# Side-chain replacements in a minibinder against a bacterial nucleotidyltransferase domain

A tryptophan on a helix is the landmark of this site on the target, a bacterial nucleotidyltransferase domain-containing protein. The site also includes a proline-glycine loop and a strand bearing both acidic and nonpolar side chains. All structures and outcomes here are model predictions, so experiments might show something different.

Target sequence: MKAIPLPPITDEVIHQVRDRIVEAVHPEQIWLFGSAARGKTREGSDLDLLVVMDLPEGVSHYAQAAKIHSLFRDLLVPMDIIVMPPEEFARWHSTPGHIARIATRDGVLLHG

Starting binder, 91 residues: MKEELYEHYASSIYRVMVGGGEPTPSQKRRAEKFVKEAKKAGLNSPEELDKFMKEVDKVVLEKAKEYGKEEKVKKLAEAMRERYKKIWKEQ

Predicted structure:
Amino acid sequence: MKAIPLPPITDEVIHQVRDRIVEAVHPEQIWLFGSAARGKTREGSDLDLLVVMDLPEGVSHYAQAAKIHSLFRDLLVPMDIIVMPPEEFARWHSTPGHIARIATRDGVLLHG
Amino acid sequence: MKEELYEHYASSIYRVMVGGGEPTPSQKRRAEKFVKEAKKAGLNSPEELDKFMKEVDKVVLEKAKEYGKEEKVKKLAEAMRERYKKIWKEQ
């Protein structure tokens, strides 16, 4: 039996993801970047998200991203979630190659 | 063209630097695409690829000091260079 193709990433899926993140963690900003932001959201696309928010005390970037990722166990969409404090976002948004710059230059602001 | 190649490679390091996690399946796809782009950009050998990656690593390591992660990033960069050269040879 051949593998079942992943469903396409639609605006409705993106907005549902945005809304869940906003309700769960109340971020300052959410950026969509990567192929989805460039309109290449057909079959098999990854959903690349940058979530700008304060980190809770004792919680690493990685741990917070994992918590947010867990909100979407019911979705069959590959997701790459990066969490960044506002001060770090501001510090690095102009650095070539940094995720903050890629998100602000090429991405779509979903919330903020 | 080299700006795009730089951003592609550097972002792979920055994603791990910020996130702190293991390479993901998307990172493998990204590495394969990077090598293809490097060949299109006129790099002709694993040695030329290595030289390019070392130049980018130098810039990113200066930034890694501000993150307090210089040693971790150095080890990551070394592993990435070997992996990408291997991908080059397999393509």

The binder's helix 1 lies against the target's P96–H98 loop and D80–M84 strand. Helix 2 faces target aspartates, and helix 3 meets the tryptophan, W92. Each design is made from and compared with the template, meaning the best design so far.

## 1. G19F

With G19F in helix 1, the design ranks lower and is dropped. The glycine only grazes target Y62. A phenyl ring offers more nonpolar surface, but this binder cannot be placed reliably, so contacts do not explain the loss.

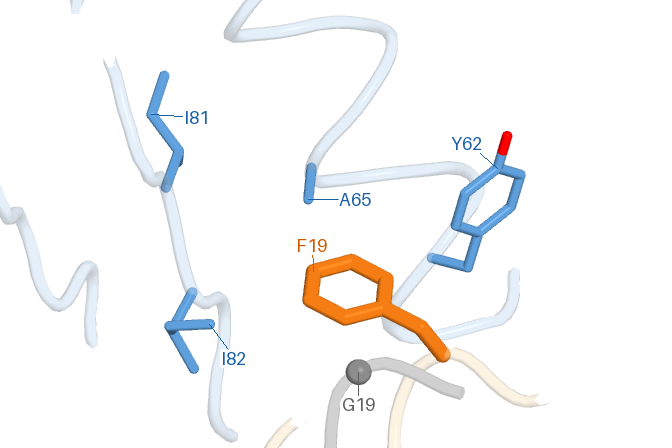
G19F, with the old residue gray, the new one orange, and target Y62, A65, I81 and I82 blue. In every panel, a dashed line is a polar contact in that particular model; a bond that most other predictions lack is treated as absent in the text.

## 2. E7G

E7G, also in helix 1, is predicted to be severely damaging. The template's glutamate forms a salt bridge with target R105, and without it no dependable binding mode emerges. Glycine removes the charge and tends to loosen helices, and either effect could contribute.

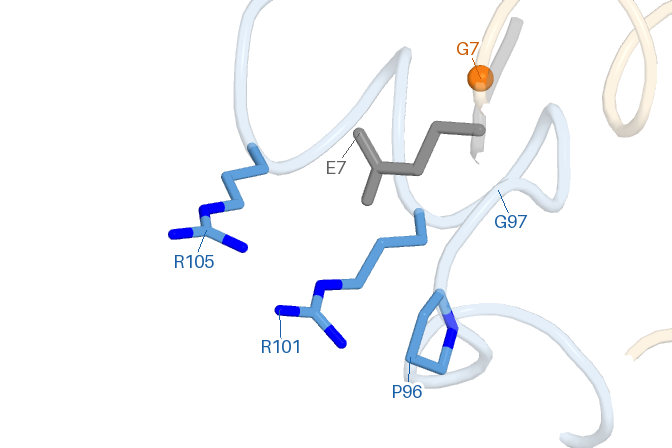
E7G beside target P96, G97, R101 and R105.

## 3. Y6F, G19F, Y67V

Together, Y6F, G19F and Y67V rank higher and give a new template. In helix 1, F6 rests on target P96 as the tyrosine does, while F19 nestles among target H61, Y62, A65 and I82. In helix 3, V67 still meets target W92 but gives up the tyrosine's hydrogen bonds to target E88 and H98.

Elsewhere, binder S11 gains a backbone hydrogen bond with target G97, and binder S26 bonds to target D46. Binder R15 loses target F33 and D48, and binder V18 leaves target M84. Burying the F19 ring may help, but G19F alone ranks lower, so any benefit seems to depend on the accompanying replacements.

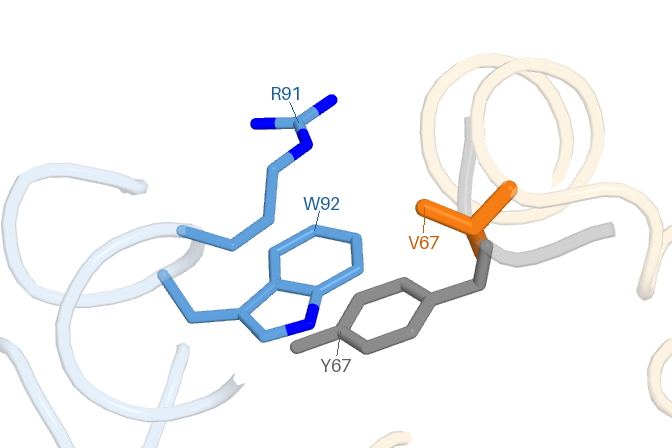
Y67V near target R91 and W92, with the old binder laid onto the new pose.

## 4. F19S, G20Q, R29S

The design carrying F19S, G20Q and R29S ranks far lower. Its position on the target is uncertain. The serines remove both the ring lying against target H61, Y62, A65 and I82 and the salt bridge from helix 2 to target D46. Binder G20 has no lasting contact, though its loop may need glycine's flexibility.

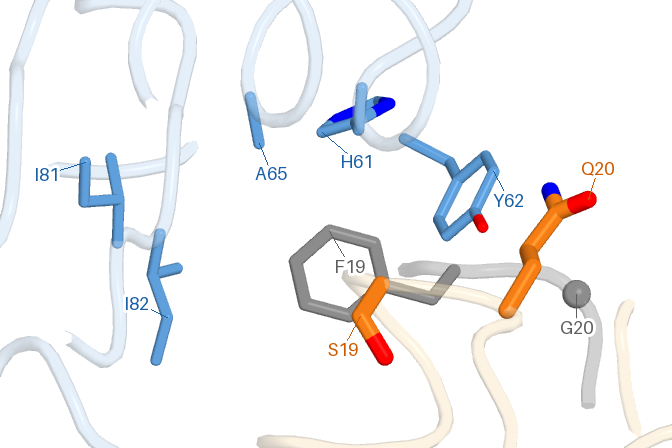
F19S and G20Q with target H61, Y62, A65 and I82.

## 5. E66K

Reversing a charge in helix 3 with E66K is predicted to be highly damaging. The template's E66 only brushes target R91, although they form a salt bridge in the starting design. Lysine might repel that arginine, but there is no trustworthy model of the new complex to show it.

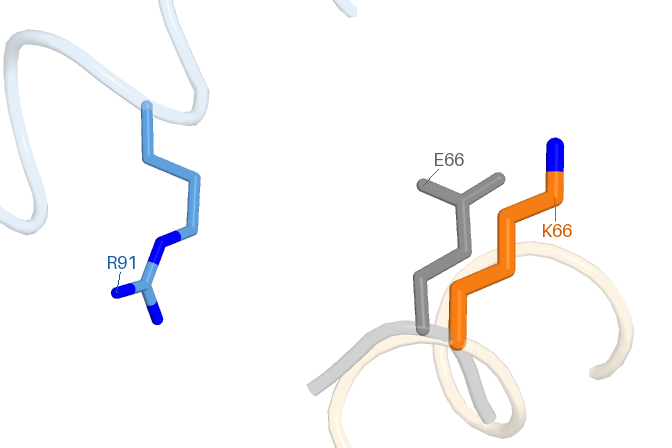
E66K next to target R91.

## 6. E7D, M17Q

E7D and M17Q, both in helix 1, leave the design ranking lower. Aspartate keeps the charge but may be too short to reach target R105, and glutamine puts a polar amide where methionine leans on target W92. With the binder's placement unresolved, either explanation remains possible.

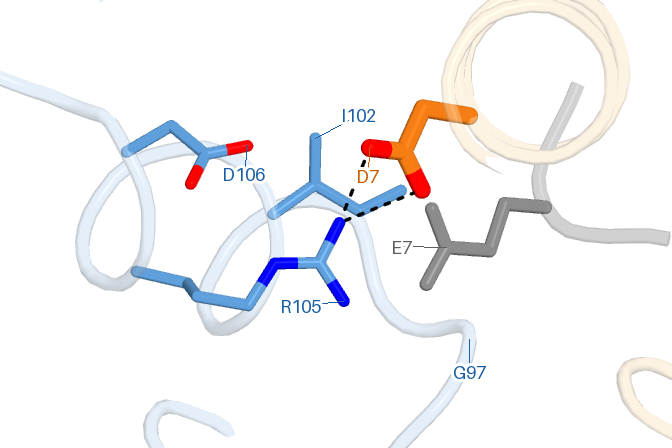
E7D among target G97, I102, R105 and D106.

## 7. E7L, K63L

The pair E7L and K63L ranks far lower. Leucine cannot reproduce the salt bridge from binder E7 to target R105. In helix 3, K63 lies along target W92 and T95. Leucine could in principle cover a tryptophan too, but the new contacts cannot be read with confidence.

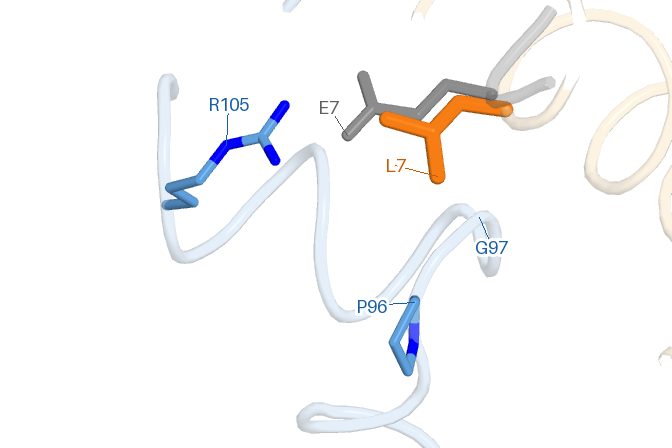
E7L near target P96, G97 and R105, with the variant laid onto the template's pose.

## 8. V18I

V18I in helix 1 is predicted to be advantageous and joins the template. Valine and isoleucine both touch target H61, so no new partner explains the gain. The extra carbon may simply fill the space more snugly.

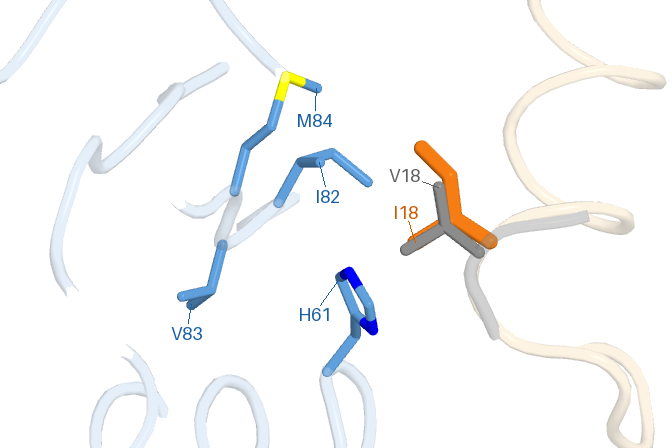
V18I with target H61, I82, V83 and M84.

## 9. E7A, Y14M, I18S

Combining E7A, Y14M and I18S in helix 1 ranks far lower. The design loses the charge that pairs with target R105, the aromatic ring against target W92, G97 and H98, and the nonpolar bulk on target H61. No clear binding mode remains, and the losses cannot be weighed separately.

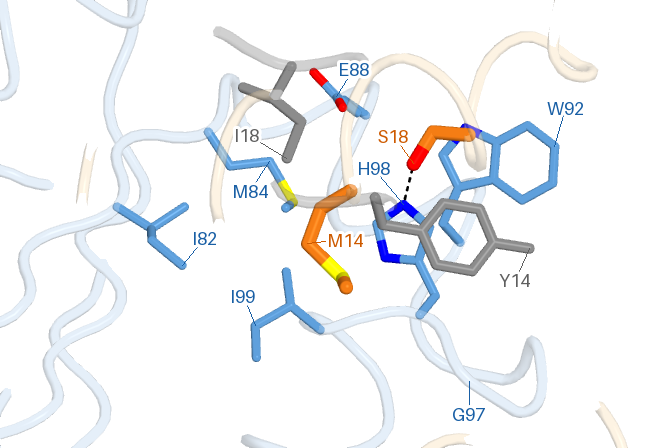
Y14M and I18S with target I82, M84, W92, G97 and H98.

## 10. E3D, E7S, K63L

As a set, E3D, E7S and K63L are predicted to be very damaging. Binder E3, early in helix 1, has no stable partner, whereas E7 pairs with target R105 and K63 covers target W92 and T95. The latter two replacements are thus likelier causes, though the new complex is poorly defined.

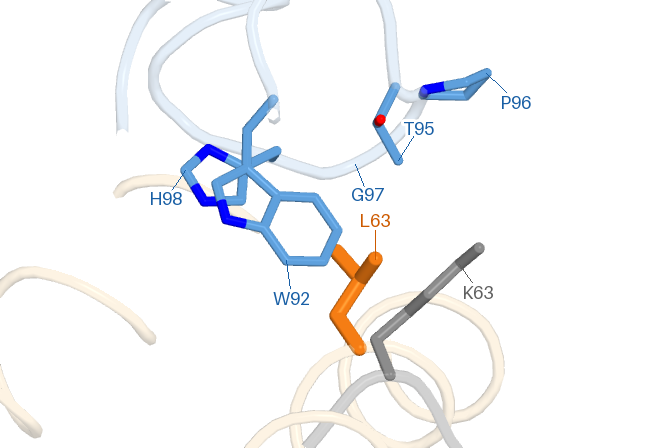
K63L beside target W92, T95, P96 and H98.

## 11. S11A

The small replacement S11A in helix 1 ranks far lower. The backbone hydrogen bond to target G97 persists with alanine, so the contacts do not account for the drop. The serine hydroxyl may help organize the surface that receives the target loop.

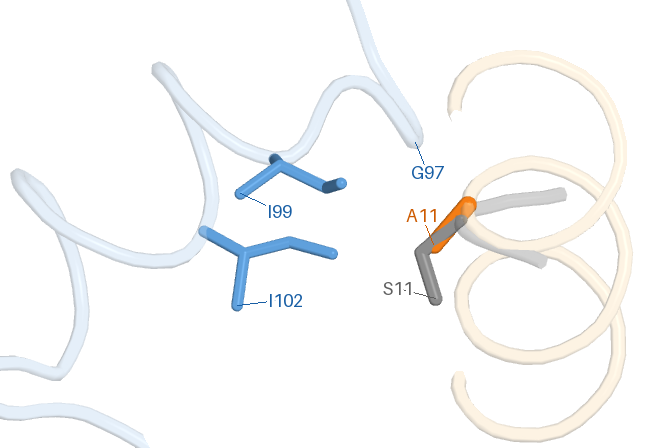
S11A near target G97, I99 and I102.

## 12. E3D, E7L, R15K

With E3D, E7L and R15K, all in helix 1, the design ranks far lower. The template's R15 pairs with target D80 while lying against target I82 and I99. Lysine retains the charge without the flat guanidinium group that may suit this mixed surface. However, E7L also removes the bridge to target R105, and the binder's orientation is unsettled, so lysine's own effect is unknown.

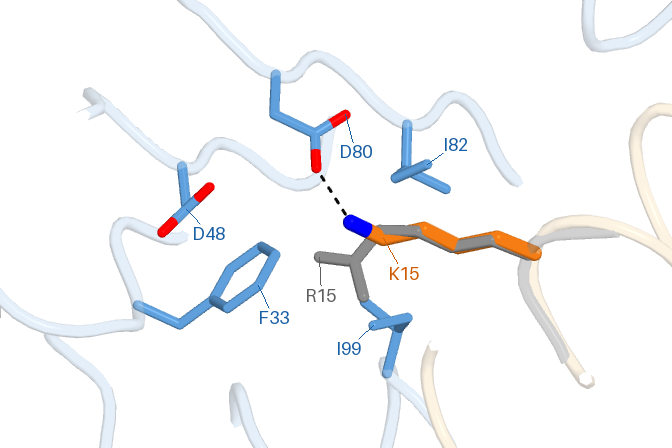
R15K among target F33, D48, D80, I82 and I99.

## 13. E7Q, R15H

E7Q with R15H is predicted to be strongly damaging. Glutamine has glutamate's length without its charge, and histidine is shorter than arginine and mostly neutral. The bridges to target R105 and D80 are probably both lost, although the model offers no firm arrangement to inspect.

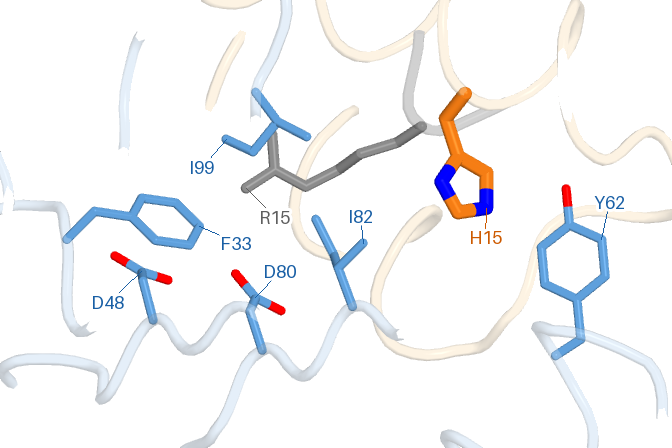
R15H with target D48, Y62, D80, I82 and I99.

## 14. E22K, R83N

E22K and R83N together rank far higher, and both are carried forward. In the loop after helix 1, E22 has no consistent partner, whereas K22 settles against target Y62. Lysine's long, positively charged side chain suits an aromatic ring. Binder S26 also switches its hydrogen bond from target D46 to D80.

Binder position 83, in helix 4, makes no lasting target contact before or after. The contacts therefore point toward K22, but neither replacement is tested alone.

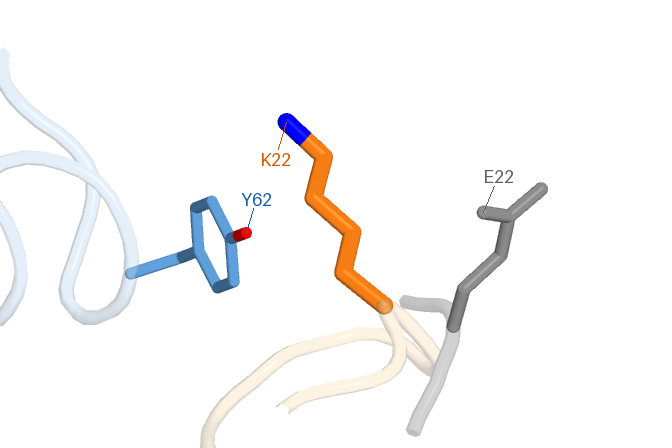
E22K next to target Y62.

## 15. F6R, E7S, R29K

The combination of F6R, E7S and R29K ranks far lower. In helix 1, a charged side chain replaces the ring on target P96, and serine cannot form the salt bridge with target R105. In helix 2, lysine might still pair with target D46 as arginine does, but the predicted complex is too uncertain to tell.

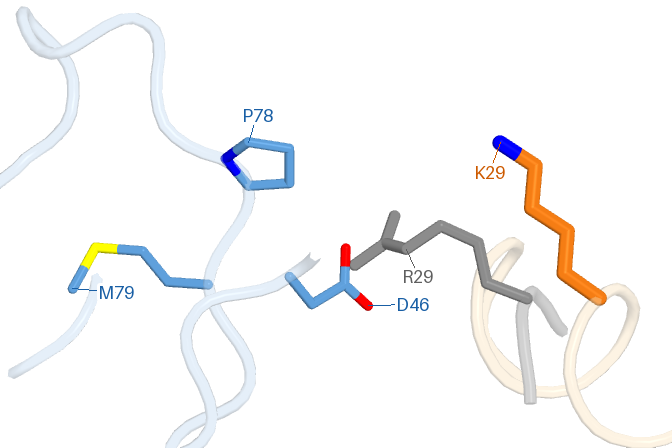
R29K near target D46, P78 and M79.

## 16. A10N

A10N in helix 1 is predicted to be severely damaging, and the template stays. Alanine's methyl group sits directly against target G97. The larger, polar asparagine plausibly crowds this close approach, which would fit the lack of a convincing placement for the binder.

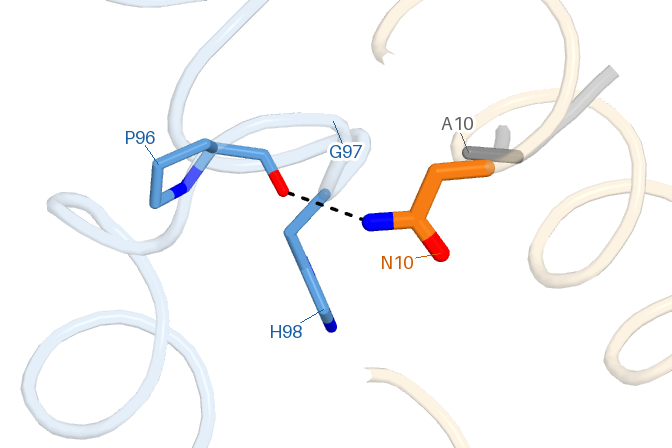
A10N beside target P96, G97 and H98.

## The resulting binder

Design 14 is the best overall and ranks far higher than the start, with a confidently predicted interface. It carries Y6F, V18I, G19F, E22K, Y67V and R83N.

Final sequence: MKEELFEHYASSIYRVMIFGGKPTPSQKRRAEKFVKEAKKAGLNSPEELDKFMKEVDKVVLEKAKEVGKEEKVKKLAEAMRENYKKIWKEQ

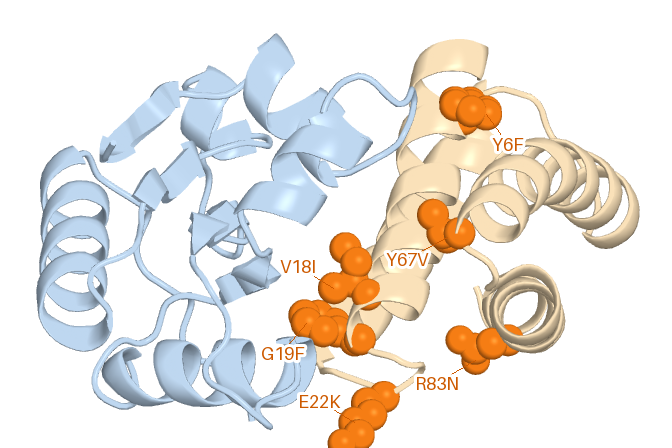
The whole final complex, with the target pale blue, the binder pale orange, and side chains that differ from the start as orange spheres.

## What this target wants from a binder

The predictions favor a helix fitted closely to the target's P96–H98 loop, with a small alanine at binder position 10, serine at 11, and glutamate at 7 reaching target R105. Single replacements support each of these choices.

Around that core, the favored design puts aromatic F6 on target P96, and surrounds target W92 with binder Y14, M17, K63 and V67. Nonpolar I18 and F19 cover target H61 and I82, while binder K22 lies on target Y62. Binder R15 and S26 engage target D80, and binder R29 pairs with target D46. Apart from I18, support for these residues comes from modelled contacts and combined replacements, and F19 is favored only in company.

The predictions argue against replacing binder E7, since every design that does so ranks lower. They also disfavor a bulkier polar residue at 10, loss of the hydroxyl at 11, and lysine at 66 near target R91.